Recognition of an Oribacterium ferredoxin by an antibody Fv

The target was an EFR1 family ferredoxin from Oribacterium, or possibly one domain of it. Its site combined a tryptophan-bearing loop with helices that mixed nonpolar and charged side chains.

Target sequence: MLFYFSATGNTRHVAEKIKEPQEEMISIEEACKAESYEYTVKDGRFGILSPTYDWGLPSIVYEFLEKLKLRYETKPYSFYVGTFWMTTGAASSIADIF

Starting antibody: VH: DVQLQESGPSLVKPSQTLSLTCSVTGDSIEYGFWSWIRKFPGNRLEYMGYVNLDGRAYYNPSLKSRISITRDTSKNQYYLDLNSVTTEDTATYYCANHSLEYWGQGTLVTVSA VL: DIVLTQSPATLSVTPGNSVSLSCRASQSVSDYLHWYQQKSHESPRLLIKFADQLQSGIPSRFSGSGSGTDFTLSINSVETEDFGMYFCQQYLTSRPTFGGGTKLEIK

Folding the sequences together gives this model.
Amino acid sequence: MLFYFSATGNTRHVAEKIKEPQEEMISIEEACKAESYEYTVKDGRFGILSPTYDWGLPSIVYEFLEKLKLRYETKPYSFYVGTFWMTTGAASSIADIF
Amino acid sequence: DVQLQESGPSLVKPSQTLSLTCSVTGDSIEYGFWSWIRKFPGNRLEYMGYVNLDGRAYYNPSLKSRISITRDTSKNQYYLDLNSVTTEDTATYYCANHSLEYWGQGTLVTVSA
Amino acid sequence: DIVLTQSPATLSVTPGNSVSLSCRASQSVSDYLHWYQQKSHESPRLLIKFADQLQSGIPSRFSGSGSGTDFTLSINSVETEDFGMYFCQQYLTSRPTFGGGTKLEIK
């Protein structure tokens, strides 16, 4: 399950490139605007994809993370993808952009 | 429901360190992002910085040499230290979550000789 | 930094009349613009997210519009409880910035 915030489309494009065939791709912007924060990960992985700023992540990404309620039977492999942001779970490589 | 409350001195002398505590109830601070904001006389708001869920803090560049934001998850509190204050640091100080949906009541800090 | 300029600085209104408050951004913030109300001796209260999304518990006489650089908060038929400060805040970047505020006061 991939969650992304994309200001210019680049982050969305990276998410499309690394997505597995049956994996959900969820826009953080659309989730926050719909107040949708509860998600179930049935197996596999949990990914956050976002541009990074000198000050950290976009504010909407922080709002999403503050409110996110993630349900699972087995703890998913967790990772982040950004221009210089490292994962908070088991290490995943920075995705090759294009 | 999440509640935040600021505590600390209301009067600080120039050149001293301003130290404030935000006590959070109704949620654990361990998994959140926690901010300090101040309002100057004349109603100008300034976002001062926040502490991340891993304990790292991010600061407004105008304050970066003087500010420290830290947390203690065992007490469910986070803190503001502002060094070398001047009368220009007189303001009402608020703690808030990063999305600015939950605010403390605010505490007025006056910097005066 | 994204600078938000609010106008007017003070707006005097007779209760029952309608008003509009302006917020202009120095660069596009898309619809990532929030509005807050702050009454005397209170903390800021979120009214509107994403330019036009009225928050739960906020009276329907409040509405927001705009995108990009020009935003408006409208209050239809102002009530005595509406007097106070109103701030816009951009939510696009990791460090929010605020407008200078508009004081809504009784005429």

No binding was measured, and all structures and outcomes described here were computed. Numbering is sequential along each chain. Antibody residues are marked heavy or light, and unmarked residues belong to the target.

At the outset, the heavy chain faced W55, Y62, E66 and K67, while the light chain covered E29, K33, S59, I60 and E63. Each step was made on the best design so far, called the reference, and compared with it.

1. Heavy Y50F was combined with light Y32R and light F50L. Heavy Y50 had hydrogen-bonded to Y62 and the W55 backbone. Light Y32 had lain against F5, E29 and I60, bonding to E29, and light F50 against K33 and I60. The changes made predicted binding far weaker, and the starting design remained the reference. No reliable pose emerged, so the loss of two rings around I60 was only a possible cause.

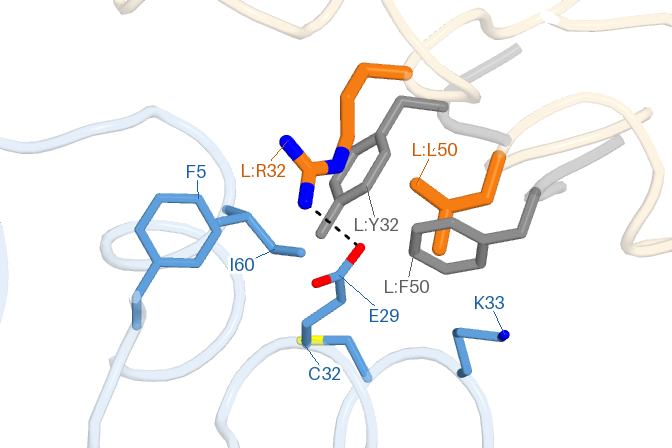
Light Y32R and light F50L near F5, E29, C32, K33 and I60, with old side chains gray, new ones orange and target residues blue. Throughout, dashed lines are the polar contacts of just the one model drawn; the text follows the consensus of the predictions, so the two can differ.

2. Light D31K reversed a CDR-L1 charge that had formed a salt bridge with K33 while lying near E29. The variant's predicted affinity, set against the reference, came out far behind. The antibody could not be placed with confidence. Pairing with K33 probably mattered more than relieving repulsion from E29.

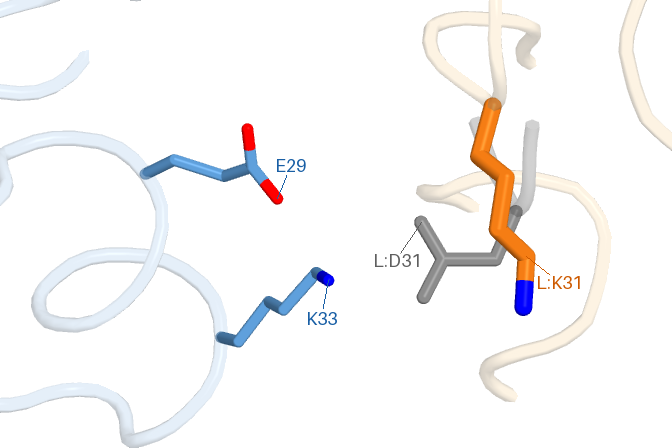
Light D31K beside E29 and K33.

3. Heavy F33S removed a CDR-H1 ring that had rested on Y62, L65 and E66. Applied to this antibody, it yielded a binder predicted to be about equivalent to the reference, and it was not kept. Serine touched only Y62. New hydrogen bonds, from heavy H98 to S59 and from light S94 to the W55 backbone, may have offset the lost packing.

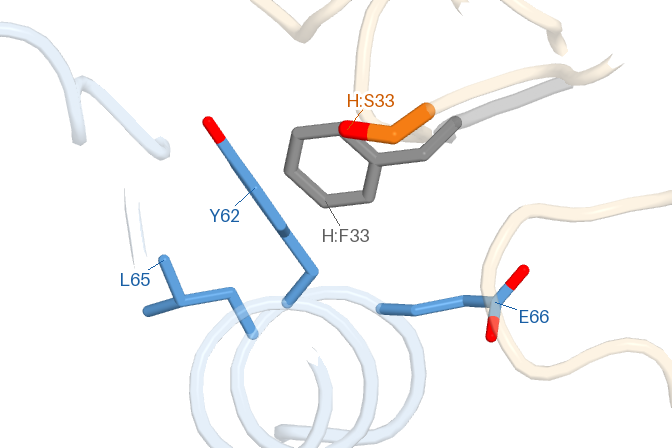
Heavy F33S facing Y62, L65 and E66.

4. Heavy Y50F, now alone, removed the CDR-H2 hydroxyl that had bonded to Y62 and the W55 backbone. Once it was introduced, the modelled interaction strengthened, and the variant became the reference. Phenylalanine packed against W55 as well as Y62. A buried hydroxyl must repay the cost of leaving water, and between these aromatics a plain ring apparently fitted better.

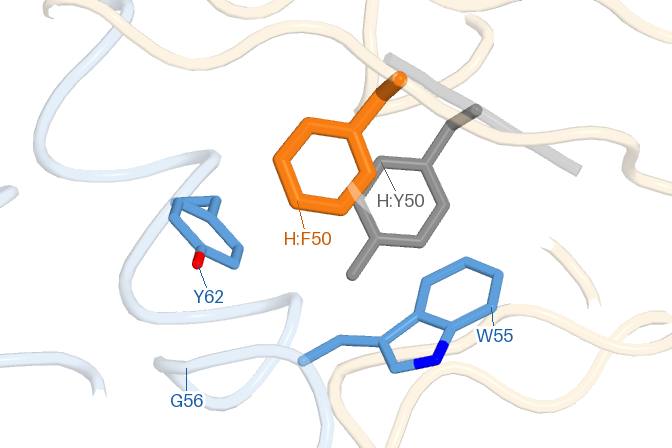
Heavy Y50F among W55, G56 and Y62.

5. Light F50Y, light L92V and light P96K came together. The CDR-L2 phenylalanine had contacted C32, K33 and I60, while in CDR-L3 the leucine had grazed Y53 and P58, and the proline S59. When the antibody took on these changes, the predicted result was improved binding, and all three were carried forward. Light Y50 hydrogen-bonded to E63 while still covering K33 and I60. Light V92 made a backbone-to-backbone bond with S59, to which light K96 also bonded. These polar contacts plausibly helped, though their shares could not be separated.

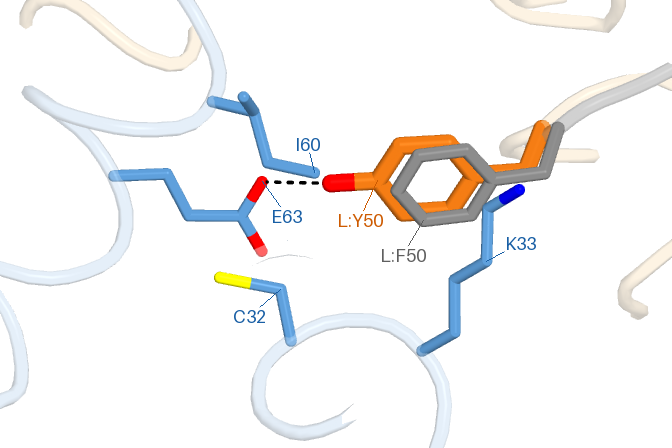
Light F50Y with C32, K33, I60 and E63.

6. Heavy Y31F and heavy E101D accompanied light Y91F. Heavy Y31 had brushed I97, and heavy E101 had paired with K67 close to E63. Light Y91 had contacted S59, I60 and E63, bonding to the last. In summary, the prediction was an improvement, and this became the reference. Heavy F31 had no stable partner, heavy D101 kept the salt bridge but lay near E66, and light F91 touched only S59. Elsewhere, light T93 gained packing with Y53, and light S94 with W55. With several contacts also lost, the gain had no clear explanation.

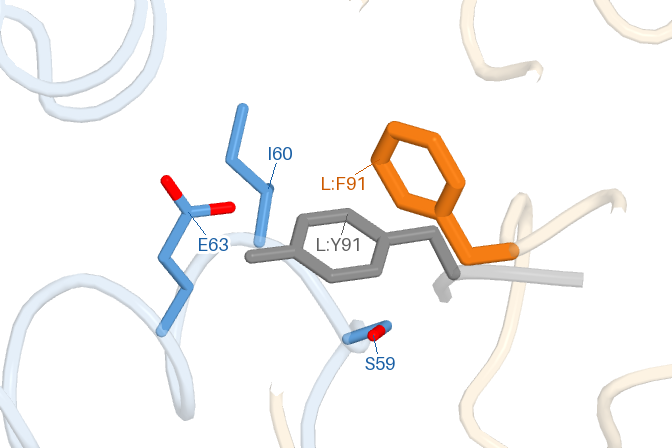
Light Y91F near S59, I60 and E63.

7. Heavy N52K was joined by light Y50R and light Q53Y. Heavy N52 had scarcely reached Y62, light Y50 had covered K33 and I60 and bonded to E63, and light Q53 had bonded to the K33 backbone. The changes made computed binding weaker and were dropped. Heavy K52 remained marginal, and light Y53 leaned on K33. Light R50 paired with E29 but approached K33, which lost its salt bridge to light D31. The new ion pair seemingly did not repay the disruption.

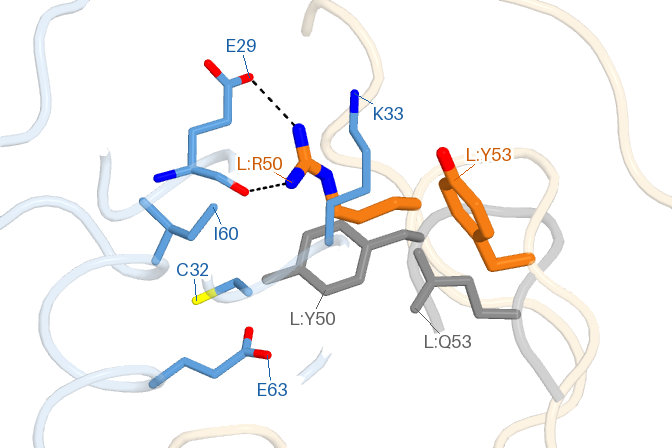
Light Y50R and light Q53Y with E29, C32, K33, I60 and E63.

8. Heavy F31L and heavy S99K were made with light Y32L. Heavy F31 had lacked a steady contact, heavy S99 in CDR-H3 had hydrogen-bonded to E66, and light Y32 had engaged F5, E29 and I60. Predicted affinity came out far behind that of the reference. Heavy L31 grazed E66, and heavy K99 lay against E63 near the like charge of K67. E66 lost its bonds to heavy positions 97 and 99, while light L32 neither reached I60 nor bonded to E29. Damage at either glutamate could have contributed.

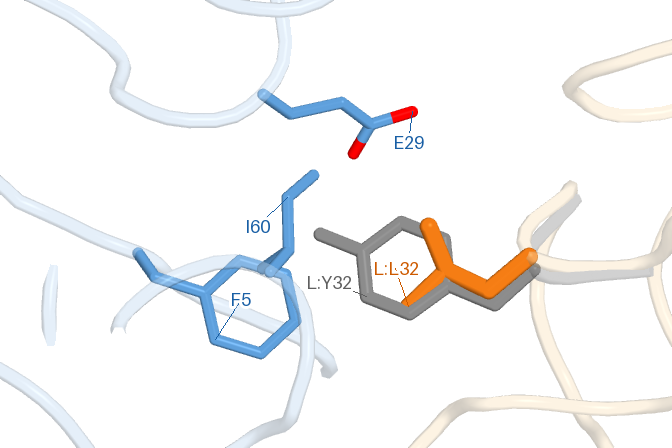
Light Y32L near F5, E29 and I60, with the old binder laid onto the new pose.

9. Light K96R replaced a lysine that by now only skimmed S59. It yielded a looser binder in the model and was set aside. Arginine hydrogen-bonded to S59, and heavy H98 traded its packing there for a hydrogen bond, while light Y32 lost contact with I60. The bulkier group may have unsettled neighbouring packing.

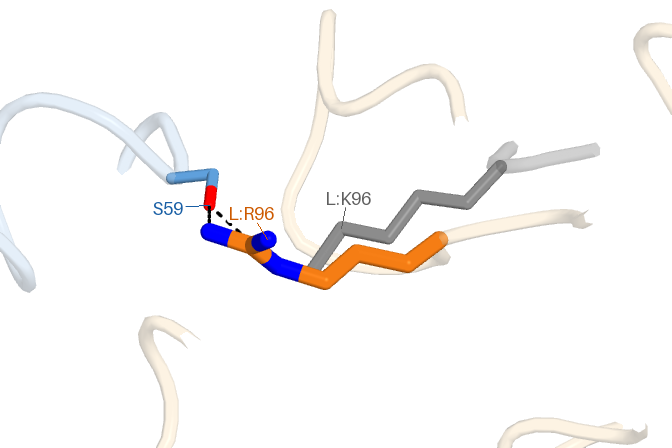
Light K96R beside S59.

10. Heavy F31V, heavy D101E and light D31P altered one unengaged residue and the acids paired with K67 and K33, respectively. Once they were introduced, the predicted interaction weakened, and the reference stood. Heavy V31 just reached E66, and heavy E101 retained the bridge to K67, but proline could only rest against K33. The missing salt bridge was the likeliest cause, consistent with step 2.

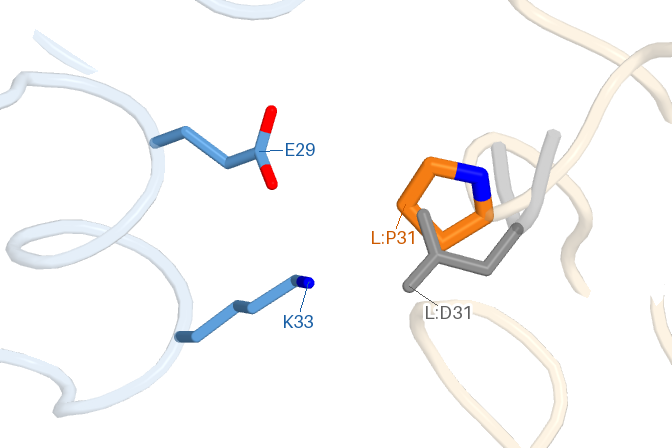
Light D31P near E29 and K33, with the old binder superimposed on the new pose.

11. Heavy F31L was combined with light K49S and light R95G. Heavy F31 had no settled partner, the framework residue light K49 had paired with E35, and light R95 had lain on W55. With these changes, the expected result was essentially unchanged binding, and none was adopted. Heavy L31 brushed D96 and I97, light S49 made no lasting contact, and light G95 hardly met W55. The surrendered contacts appeared dispensable, as exposed salt bridges often are.

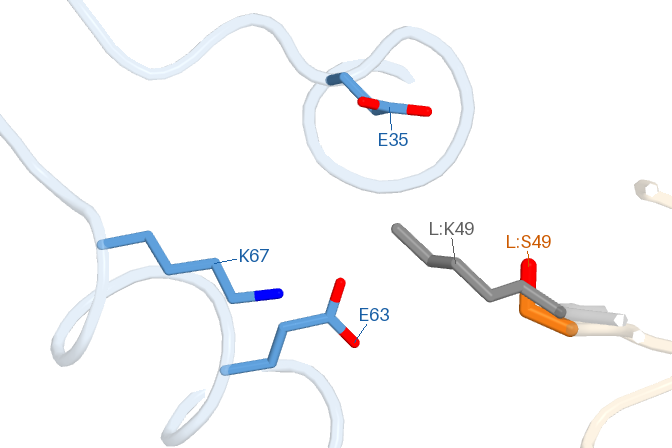
Light K49S with E35, E63 and K67.

12. Heavy F33K put lysine in place of the ring spanning Y62, L65 and E66. The computed verdict was a large setback, and the change was rejected. Lysine retained only Y62, and the backbones of heavy H98 and heavy S99 lost their bonds to E66. Since serine had been tolerated in the starting design, a long, charged side chain beside this nonpolar patch was a likelier cause than loss of the ring alone.

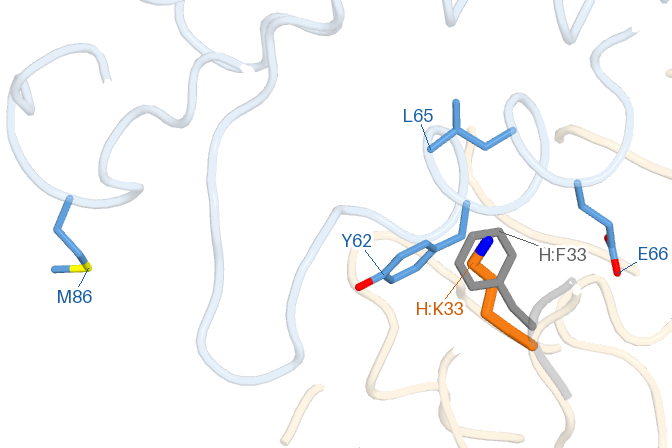
Heavy F33K facing Y62, L65, E66 and M86.

13. Heavy F31Y and heavy F33D came with light F91S. Heavy F31 had been unengaged, heavy F33 had covered Y62, L65 and E66, and light F91 had rested on S59. The set made predicted binding far weaker and was discarded. Heavy Y31 gained packing with D96 and I97, but light S91 scarcely met S59, and heavy D33 touched Y62 with its charge close to E66. Repulsion and lost packing may both have counted.

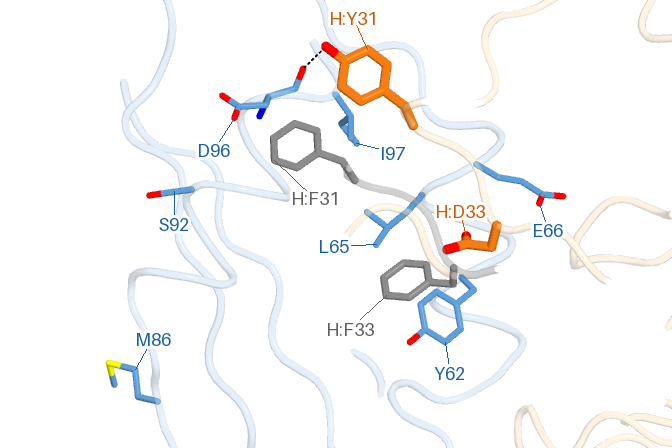
Heavy F33D and heavy F31Y near Y62, L65, E66, D96 and I97.

14. Light Y32F and light Y50F removed the hydroxyls bonded to E29 and E63, while light K96P replaced a slight contact with S59. Set against the reference, the variant's modelled affinity fell far behind. Both rings stayed packed without those bonds, and proline still grazed S59. Heavy F50 also lost W55. The result suggested that at least one hydroxyl was valuable, although an effect of the proline could not be excluded.

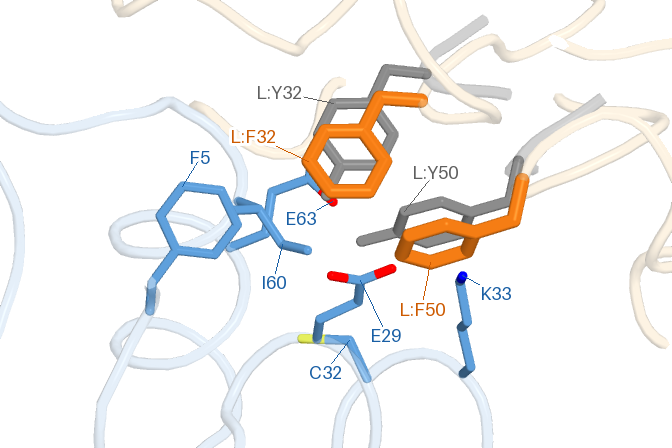
Light Y32F and light Y50F with F5, E29, C32, K33, I60 and E63.

15. Heavy F31H exchanged a CDR-H1 ring that had no consistent target contact. It yielded a binder computed to be about level with the reference, which was retained. Histidine only brushed D96, so the position probably lay too near the rim to matter much.

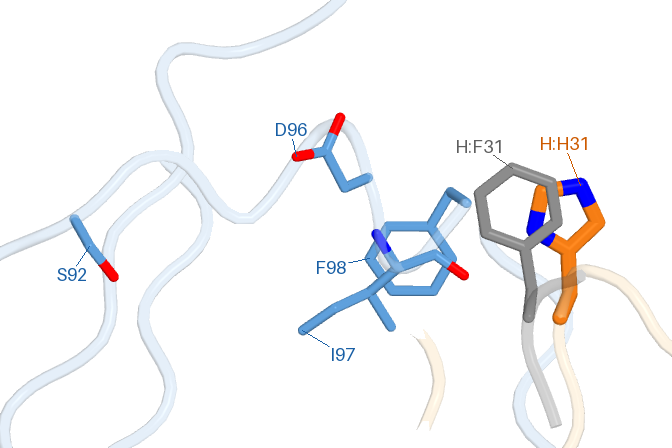
Heavy F31H near S92, D96, I97 and F98.

16. Heavy S99T added a methyl group to a residue that had bonded to E66 through both backbone and side chain. Once it was introduced, the predicted interaction persisted essentially unaltered, and serine was kept. Threonine preserved those bonds and added packing with E63 and K67. The shared hydroxyl seemed to matter more than the extra surface.

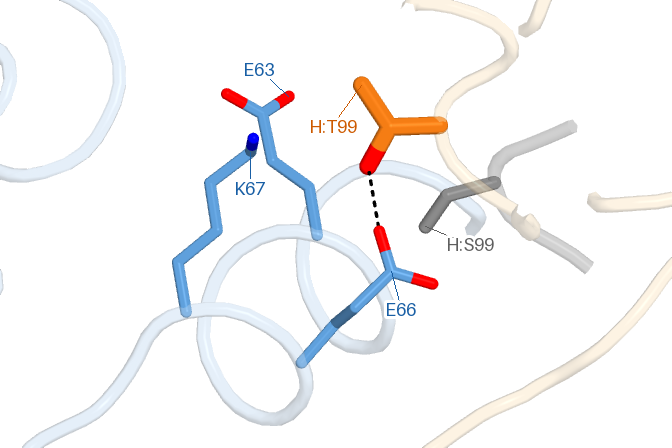
Heavy S99T beside E63, E66 and K67.

17. Heavy F50Y was made with light Y50F and light K96L. Heavy F50 had contacted W55 and Y62, light Y50 had bonded to E63, and light K96 had skimmed S59. The predicted result was a loss of binding strength, leaving the reference in place. Heavy Y50 regained its hydrogen bonds but lost packing with W55, light F50 stayed packed without the E63 bond, and light L96 remained marginal. Undoing step 4 and part of step 5 plausibly explained the decline.

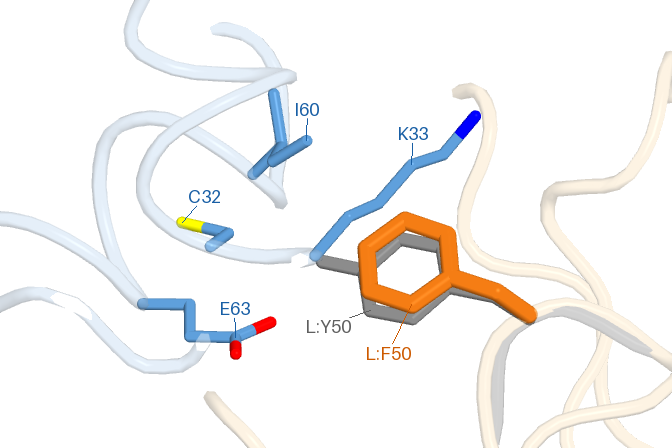
Light Y50F among C32, K33, I60 and E63.

18. Heavy F31Y and heavy F50Y accompanied light R95S. Heavy F31 had lacked a stable contact, heavy F50 had lain against W55 and Y62, and light R95 against W55. In sum, the prediction was a setback, and the changes were not kept. Heavy Y31 stayed unengaged, while heavy Y50 and light S95 kept the packing and added hydrogen bonds. Light S94, however, lost its packing with W55 and Y62. Extra polarity around these aromatics may again have been unhelpful.

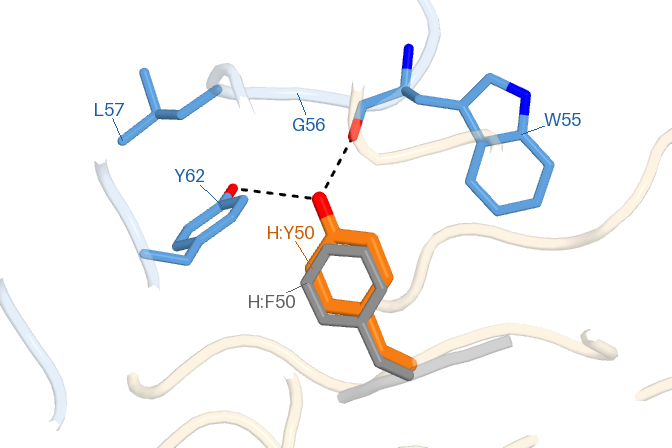
Heavy F50Y with W55, G56, L57 and Y62.

The best design overall was the reference established in step 6. It carried heavy Y31F, heavy Y50F and heavy E101D, together with light F50Y, light Y91F, light L92V and light P96K. It was predicted to bind far better than the starting antibody, with a confidently modelled interface.

Final antibody: VH: DVQLQESGPSLVKPSQTLSLTCSVTGDSIEFGFWSWIRKFPGNRLEYMGFVNLDGRAYYNPSLKSRISITRDTSKNQYYLDLNSVTTEDTATYYCANHSLDYWGQGTLVTVSA VL: DIVLTQSPATLSVTPGNSVSLSCRASQSVSDYLHWYQQKSHESPRLLIKYADQLQSGIPSRFSGSGSGTDFTLSINSVETEDFGMYFCQQFVTSRKTFGGGTKLEIK

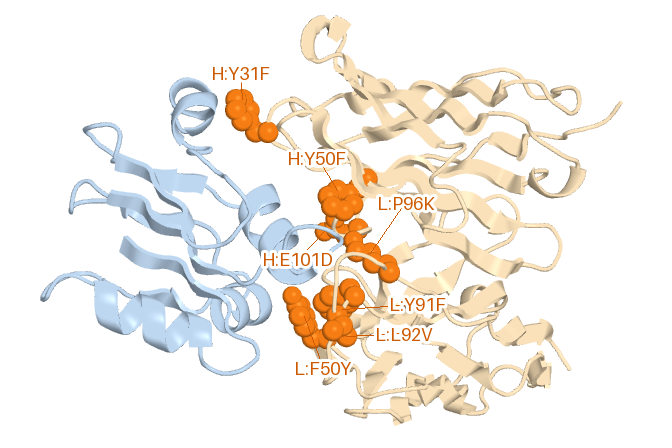
The final complex, with the target pale blue, the binder pale orange and side chains that differ from the start shown as orange spheres.

The predictions favored a nonpolar ring against W55 and Y62. Phenylalanine over tyrosine at heavy 50 was the only gain traced to a single change. Around the charged helical residues, they favored specific polar partners: aspartate at light 31 for K33, an acid at heavy 101 for K67, and serine or threonine at heavy 99, working with heavy N97 and heavy H98, for E66. Tyrosines at light 32 and light 50 could both cover I60 and bond to E29 and E63, respectively, although the evidence for them came from combined changes.

Heavy 31 appeared tolerant, as did light 49 and light 95 in one joint test. The predictions argued against a charged side chain at heavy 33, lysine at light 31 and arginine in place of lysine at light 96. Less directly, they also disfavored positive charge at light 50 or heavy 99, close to the target's own lysines. Added hydrogen bonds were no guarantee of a predicted gain, particularly where neighbouring packing was lost.